The target is a cyanobacterial acyl carrier protein.

Target sequence: MNTFESIQNTIYDVILMVIPYIEPEELQEDTDIFSLGLDSVNAMRLILHLQTEFGIGFGTADINFENFKTIANIARTVEQKVMLEMVSV

Starting nanobody, numbered sequentially along the chain: EVQLQASGGGLVQAGGSLRLSCAASGSSSSILAVAWYRQSPGKERELVAKSSDSYSEVADSVKGRFTISNDAAKNTVDLQMNSLKPEDTAVYYCNAAFLIRRGGRSYTENVWGQGTQVTVSS

The predicted pose of the binder on its target:
């Protein structure tokens, strides 16, 4: 199983938990999750859960529409943040 | 339990090459990223290289000589070391960031492998 797919699967699960009214079939790696009704409260919950699940911190520059628009974009952002944390021993 | 095994060390003459492998074993986990570190006697451990599926990077001191690569089929992360110098002599360690799923929740844990000795003779 490749690492990027594992990141995407975790993000998928978190999104369904945070926005329970989404039909699973509507949510794919390139789906614009804001078009599915992600509001500001649930967006914050998503960010907090991702930080906890992956052991990372999102800075102000990381939190924007483009980075969080799709599962694929979130996964790319998560991967970058995990790599940055690897310099701290 | 998740474990890492580093292998491939040995004795080699200056200018030679070695390939180290970091293999993961264990259940219910995914590797997010892997890093190779080394520690020479009397010195602090230093980062040599790191990689994820999309990104890789090597330290300036080994740039052009060391390459890190993933082998998804074997579930290993390899460090190819070319043009070895005596100053590359060290114990090499791998560290991985694991995504661990337990009870419907996930968390990330860093796990260290046992070291493998690389000795470069002049």
């Amino acid at each position: 199983m490749n690492t990027f797919e594992s990141i995407q699967n975790t993000i998928y699960d978190v999104i369904l938990m945070v926005i329970p009214y989404i039909e699973p079939e509507e949510l794919q790696e390139d789906t614009d999750i804001f078009s599915l009704g992600l509001d500001s409260v649930n967006a914050m919950r998503l960010i907090l859960h991702l930080q906890t699940e992956f052991g990372i911190g999102f800075g102000t520059a990381d939190i924007n529409f483009e980075n969080f628009k799709t599962i694929a974009n979130i996964a790319r952002t998560v991967e970058q943040k995990v790599m940055l944390e690897m310099v701290s021993v | 339990e998740v474990q890492l095994q580093a292998s491939g060390g040995g004795l080699v003459q200056a200018g030679g090459s070695l390939r180290l492998s970091c293999a993961a074993s264990g259940s219910s986990s995914s590797i997010l990223a892997v890093a190779w570190y080394r520690q020479s006697p009397g010195k602090e451990r230093e980062l040599v290289a790191k990689s994820s599926d999309s990104y890789s990077e090597v330290a300036d001191s080994v740039k052009g000589r060391f390459t890190i690569s993933n082998d998804a089929a074997k579930n290993t992360v390899d460090l190819q070391m070319n043009s070895l110098k005596p100053e590359d002599t060290a114990v090499y360690y791998c560290n991985a960031a694991f995504l661990i799923r337990r009870g419907g929740r996930s968390y990330t844990e860093n796990v260290w492998g046992q070291g493998t000795q690389v000795t470069v003779s002049s």

All structures and binding changes described here are computed predictions, not laboratory measurements.

## Variant 1

S30→D/K50→P/Y55→S alters three binder contacts: S30 in CDR1 hydrogen-bonds to target S6, while in CDR2, K50 bonds to the backbone of target M83 and Y55 lies against target E79 and Q80. With the starting design as parent, these mutations lower predicted affinity. The variant cannot be docked reliably, perhaps because proline and serine lack the reach of the residues they replace.

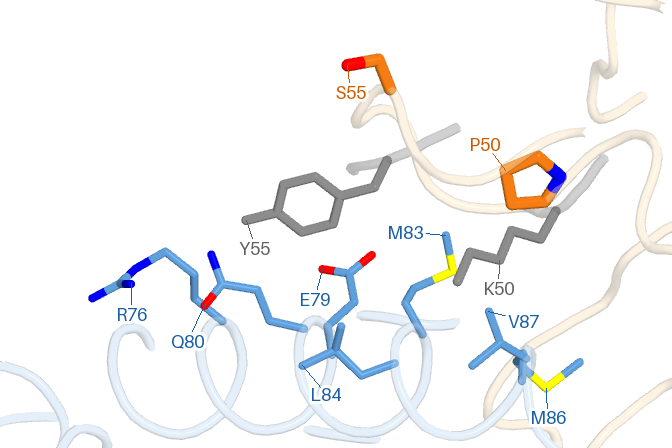
Y55→S and K50→P overlaid on the parent's pose near target E79, Q80 and M83, with old side chains gray, new ones orange and target residues blue. Throughout, dashed lines are the polar contacts of just the one model drawn; the description keeps to bonds found in a majority of the models.

## Variant 2

V34→M/S51→L enlarges binder residues that only graze target M86 and M83, respectively. For this variant, predicted affinity holds roughly steady, and the parent is kept. Binder L51 now meets target M1, a terminal contact that apparently adds little.

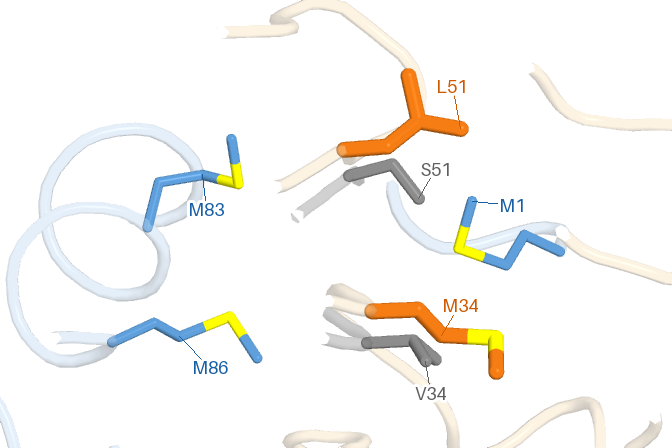
S51→L and V34→M with target M1, M83 and M86.

## Variant 3

S52→I/Y55→L replaces two CDR2 residues that hydrogen-bond to target E79 and Q80, respectively. The pair is expected to strengthen the complex and becomes the parent. Binder I52 rests on target E79, V82 and M83, and L55 on target E79 and M83. Nonpolar contact with this helix may outweigh the lost hydrogen bonds, including those of binder D53, though neither mutation is tested alone.

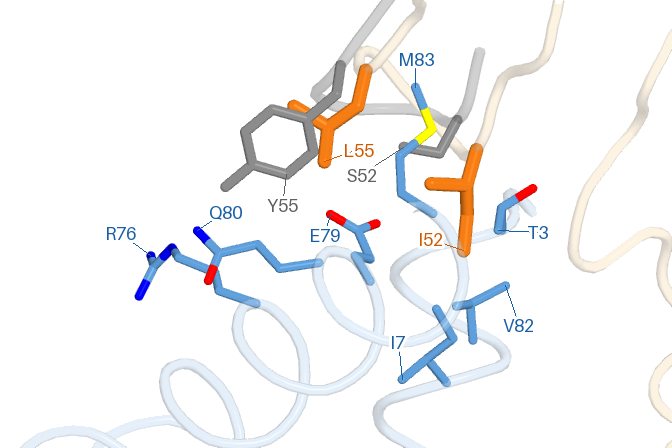
S52→I and Y55→L beside target E79, Q80, V82 and M83.

## Variant 4

L32→S/D53→R/S106→N spans all three binder loops. L32 contacts target I7 and F54, D53 sits against target T3 and E79, and S106 touches target E53. After these mutations, predicted affinity is far lower, with no dependable pose. Losing leucine from a hydrophobic patch or crowding position 53 could each be responsible.

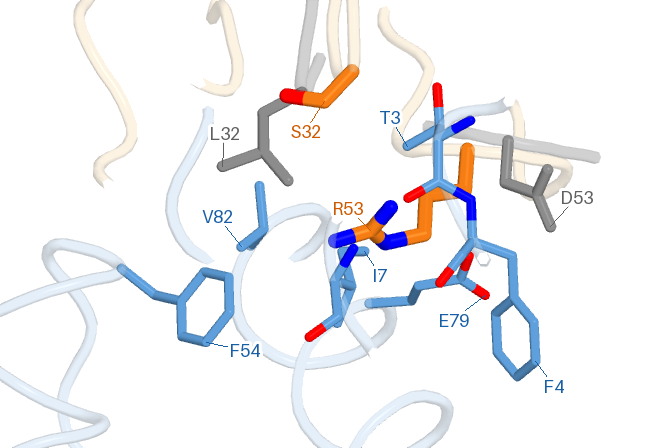
D53→R and L32→S overlaid on the parent's pose near target T3, I7, F54 and E79.

## Variant 5

V34→L/D53→Y/S106→M adds bulk where the binder skims target M86 and meets target T3, E79 and E53. Following these mutations, the complex shows severely impaired binding in the prediction. Its geometry is uncertain, but positions 53 and 106 may lack room for large side chains.

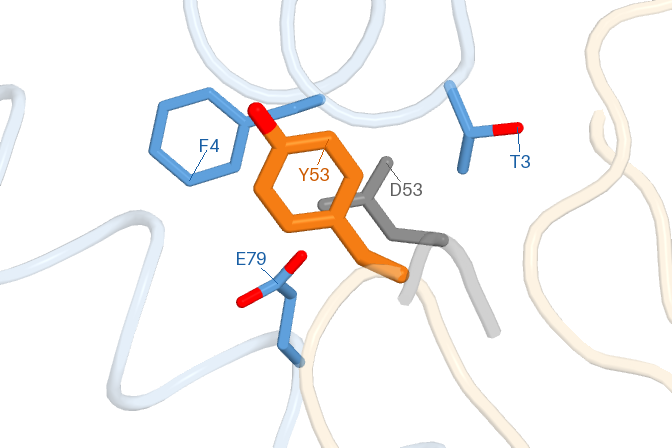
D53→Y with target T3, F4 and E79.

## Variant 6

L55→Y/E57→S/S106→A restores tyrosine where binder L55 covers target E79 and M83, and shortens residues near target M83 and E53. Relative to the parent, the combination sharply lowers predicted affinity. No trustworthy pose emerges to explain why, and the tyrosine cannot be singled out.

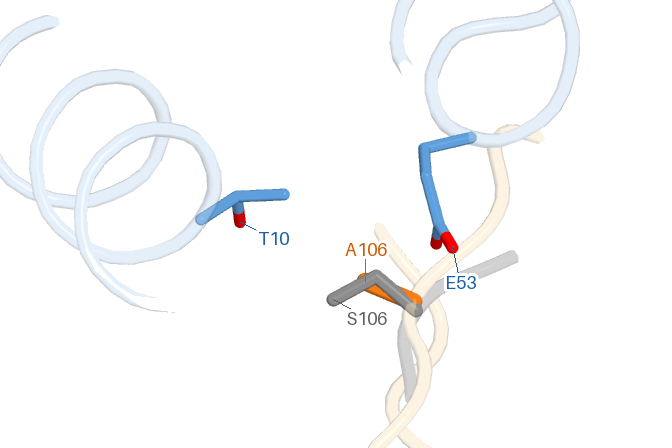
S106→A with target T10 and E53.

## Variant 7

I52→D/L99→E puts acids in place of binder I52, which lies on target E79, V82 and M83, and CDR3 residue L99, on target S6 and F54. For this variant, predicted affinity declines steeply and the binding mode is unresolved. Burying carboxylates against nonpolar groups is probably costly, especially beside target E79.

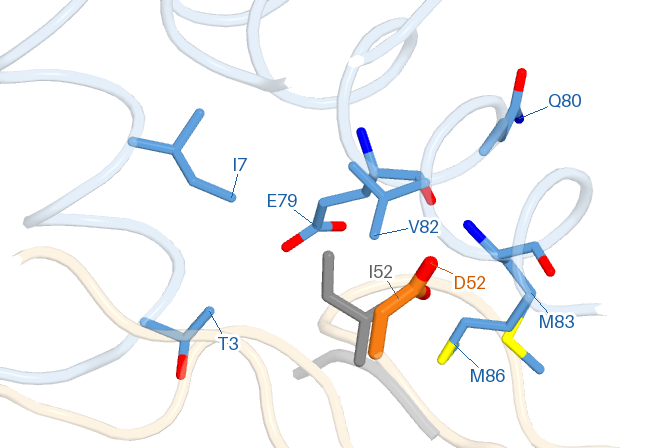
I52→D overlaid on the parent's pose near target E79, V82 and M83.

## Variant 8

A97→V enlarges a CDR3 residue with no consistent target contact. It is expected to strengthen the complex and is carried forward. Valine also lacks a steady contact, but binder R101 now reaches target N9, and binder S106 gains contact with target T10 and a backbone hydrogen bond to target E53. The effect seems indirect, perhaps through better support of the loop.

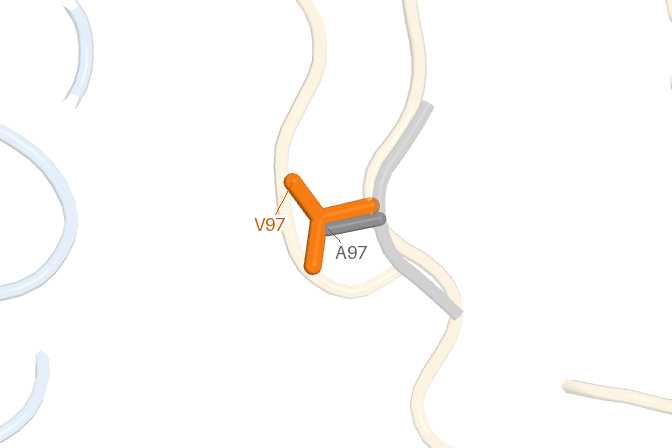
A97→V, with no target residue close enough to be drawn.

## Variant 9

D53→E lengthens the binder acid lodged against target T3, F4 and E79. After this mutation, predicted affinity is much lower. Glutamate bonds to the backbone of target F4 but no longer fits against target T3 or E79, while staying near the latter's negative charge. Since the charge is conserved, length is the likely problem.

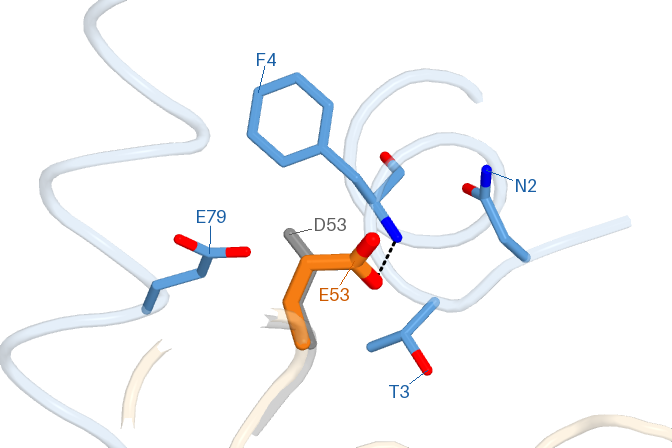
D53→E among target N2, T3, F4 and E79.

## Variant 10

L32→I/A33→P/Y107→W changes binder L32, on target I7 and V82, A33, on target M86, and Y107, which brushes target E53. Following these mutations, modelled binding is greatly impaired and the placement is unreliable. Branching at 32 and proline at 33 may distort CDR1, although the tryptophan could also contribute.

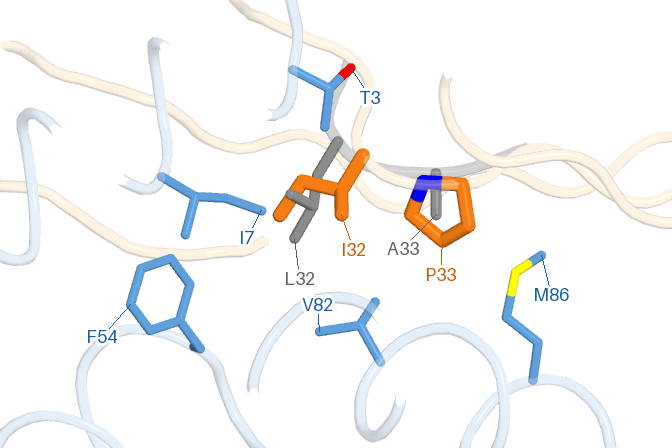
L32→I and A33→P near target I7, V82 and M86.

## Variant 11

L55→V shortens the binder side chain covering target E79 and M83. Against the parent, it markedly lowers predicted affinity. Valine only just reaches target M83, and binder K50 and D53 lose contact with target M86 and E79, respectively. Hydrophobicity alone appears insufficient without leucine's reach.

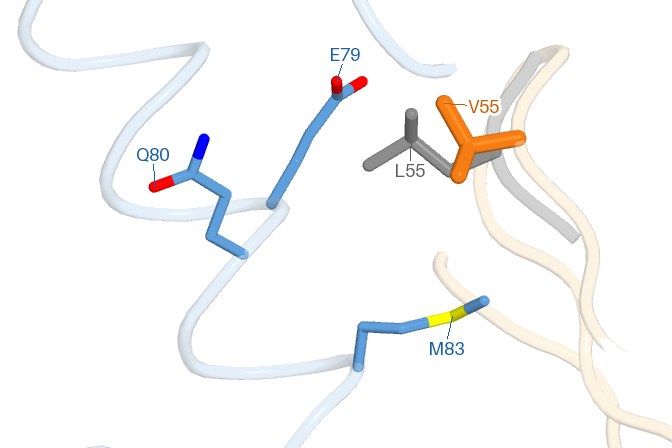
L55→V beside target E79, Q80 and M83.

## Variant 12

I31→L/L99→I swaps isomers at binder I31, whose backbone bonds to target T3, and L99, seated on target S6 and F54. For this variant, predicted affinity falls substantially. The backbone bond survives, but I99 makes only glancing contacts, and binder R101 and S106 lose contact with target N9 and T10, respectively. This pattern suggests that shape matters at 99, though the mutation is not isolated.

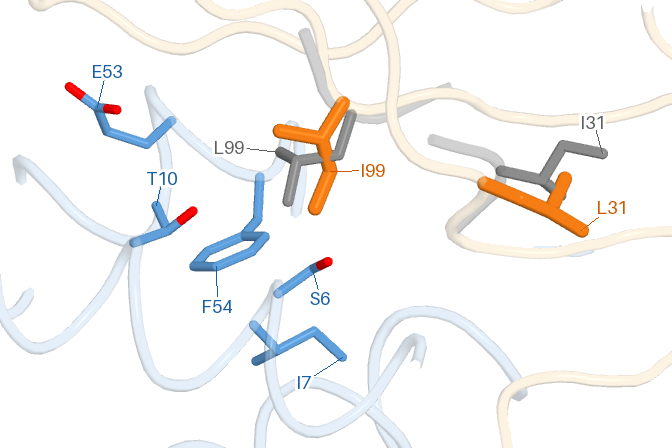
L99→I and I31→L near target S6, T10 and F54.

## Variant 13

L32→A/V34→P trims the binder leucine on target I7 and V82 and replaces a valine at the edge of target M86. The pair is expected to weaken the complex greatly. No credible pose is found; alanine may leave a cavity, and proline may disrupt the binder's strand.

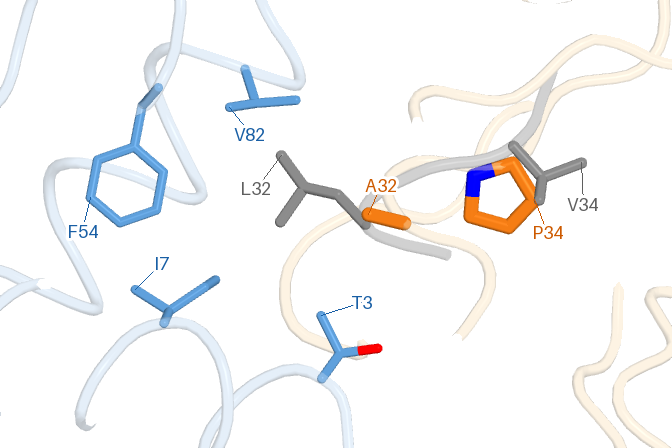
L32→A and V34→P overlaid on the parent's pose near target I7, F54 and V82.

## Variant 14

K50→E/L55→M reverses the charge of binder K50, which bonds to the backbone of target M83 and M86, and replaces L55 on target E79 and M83. After these mutations, predicted affinity is far lower and the docking uncertain. Glutamate cannot donate hydrogen bonds to the carbonyls at this helix end, a plausible cause, though methionine's part is unknown.

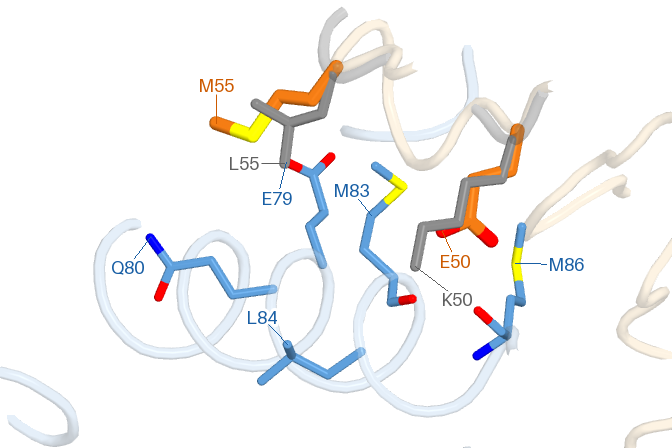
K50→E and L55→M overlaid on the parent's pose near target E79, M83 and M86.

## Variant 15

Y107→D replaces a CDR3 aromatic in light contact with target E53. Following this mutation, the complex shows impaired binding in the model. Aspartate skims target T52 and E53, while binder R105 gains contacts with target M17 and H49 and binder R101 leaves target N9. Repulsion from target E53, or loss of the ring's support, may rearrange the loop.

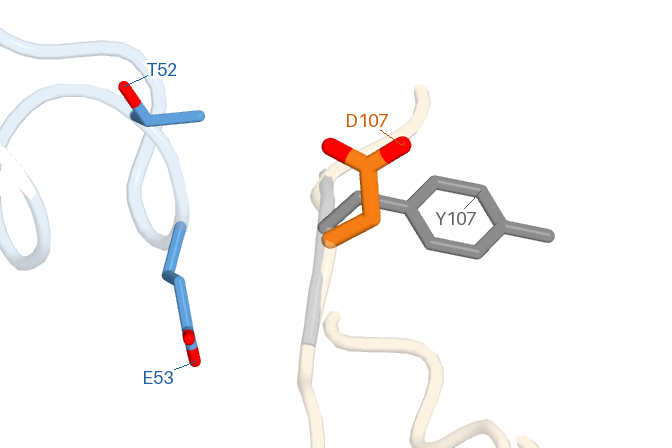
Y107→D beside target T52 and E53.

## Variant 16

D53→E/S106→A changes the binder aspartate against target T3, F4 and E79, and the serine bonded to target T10 and E53. Compared with the parent, it strongly lowers predicted affinity. The new glutamate contacts target T3 and F4, while A106 keeps only its packing on target E53. D53→E is already very costly alone, so alanine's share is unclear.

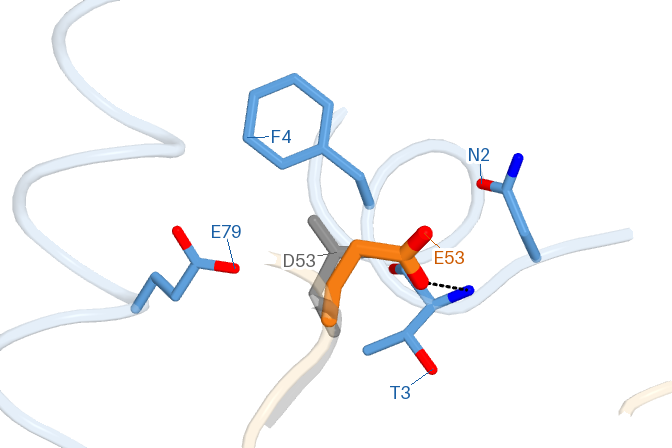
D53→E with target N2, T3, F4 and E79.

## Variant 17

I52→S/S56→Y/G104→N restores serine where binder I52 lies on target E79, V82 and M83, and enlarges residues that graze target M83 and D13. For this variant, predicted affinity improves, making it the parent. Binder S52 again hydrogen-bonds to target E79, N104 rests on target D13, and Y56 remains peripheral. Binder S30 and D53 also bond to target S6 and T3, respectively. This richer polar network may explain the gain, which cannot be assigned to one mutation.

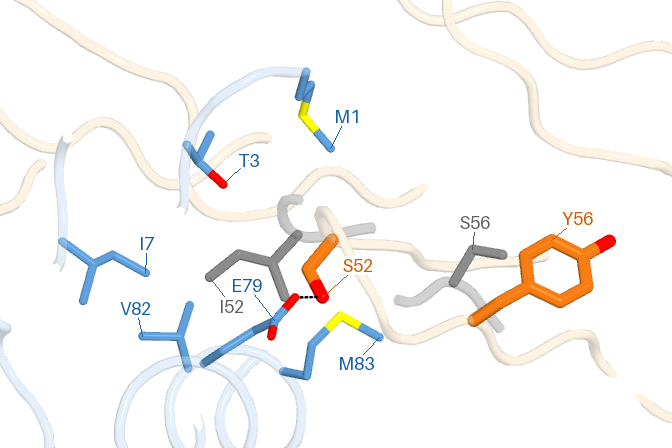
I52→S and S56→Y near target E79, V82 and M83.

## Variant 18

R101→K/R105→S/T108→N alters three CDR3 contacts. Binder R101 bonds to target T10 and pairs with target D13, R105 pairs with target E53, and T108 bonds to the backbone of target F54. The combination is expected to weaken the complex greatly. The pose shifts: binder K101 pairs with target E53 instead, S105 scarcely reaches target T52, and N108 bonds to the backbone of target G55. The original side chains probably hold the loop in register together.

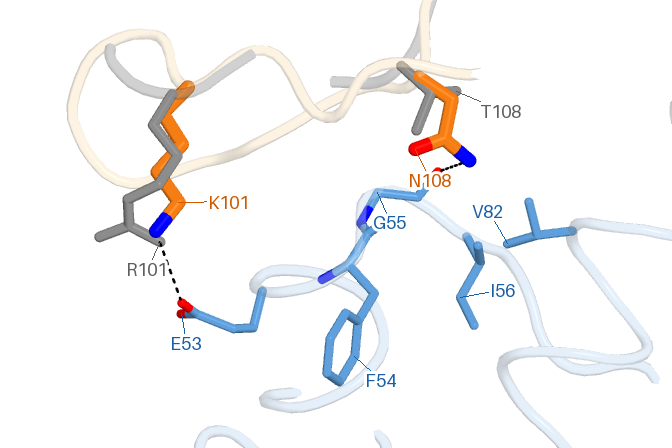
T108→N and R101→K near target E53, F54 and G55, with the parent overlaid on the new pose.

## What the target favors

Variant 17 is the best design overall, with a confidently modelled interface and far stronger predicted binding than the start. It carries Y55→L/S56→Y/A97→V/G104→N.

Final sequence: EVQLQASGGGLVQAGGSLRLSCAASGSSSSILAVAWYRQSPGKERELVAKSSDSLYEVADSVKGRFTISNDAAKNTVDLQMNSLKPEDTAVYYCNAVFLIRRGNRSYTENVWGQGTQVTVSS

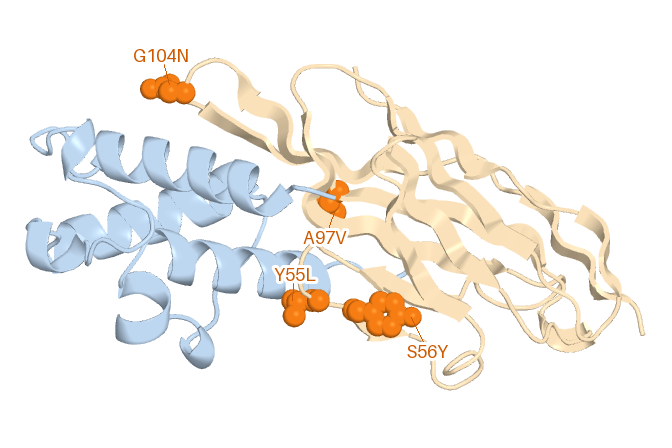
The final complex, with the target pale blue, the binder pale orange and side chains that differ from the start as orange spheres.

The predictions favor closely fitted nonpolar side chains: binder L32 on target I7 and V82, L55 along target E79 to M83, and L99 on target F54. Valine is preferred to alanine at binder position 97 and, in the final model, contacts target V82 and M86.

Polar contacts surround this core. The favored binder has a short aspartate at 53 against target T3 and F4, lysine at 50 for the backbone of target M83, and arginines at 101 and 105 for target D13 and E53. Small hydroxyl residues at 30, 52, 106 and 108 bond to target S6, E79, T10 and the F54 backbone, respectively, although 52 also accommodates isoleucine.

Single mutations argue against lengthening binder residue 53, shortening 55 or placing an acid at 107. Less certainly, because the evidence comes from combined mutations, the predictions also disfavor prolines at 33, 34 and 50, acids at 50, 52 and 99, and replacing L32 or the two CDR3 arginines.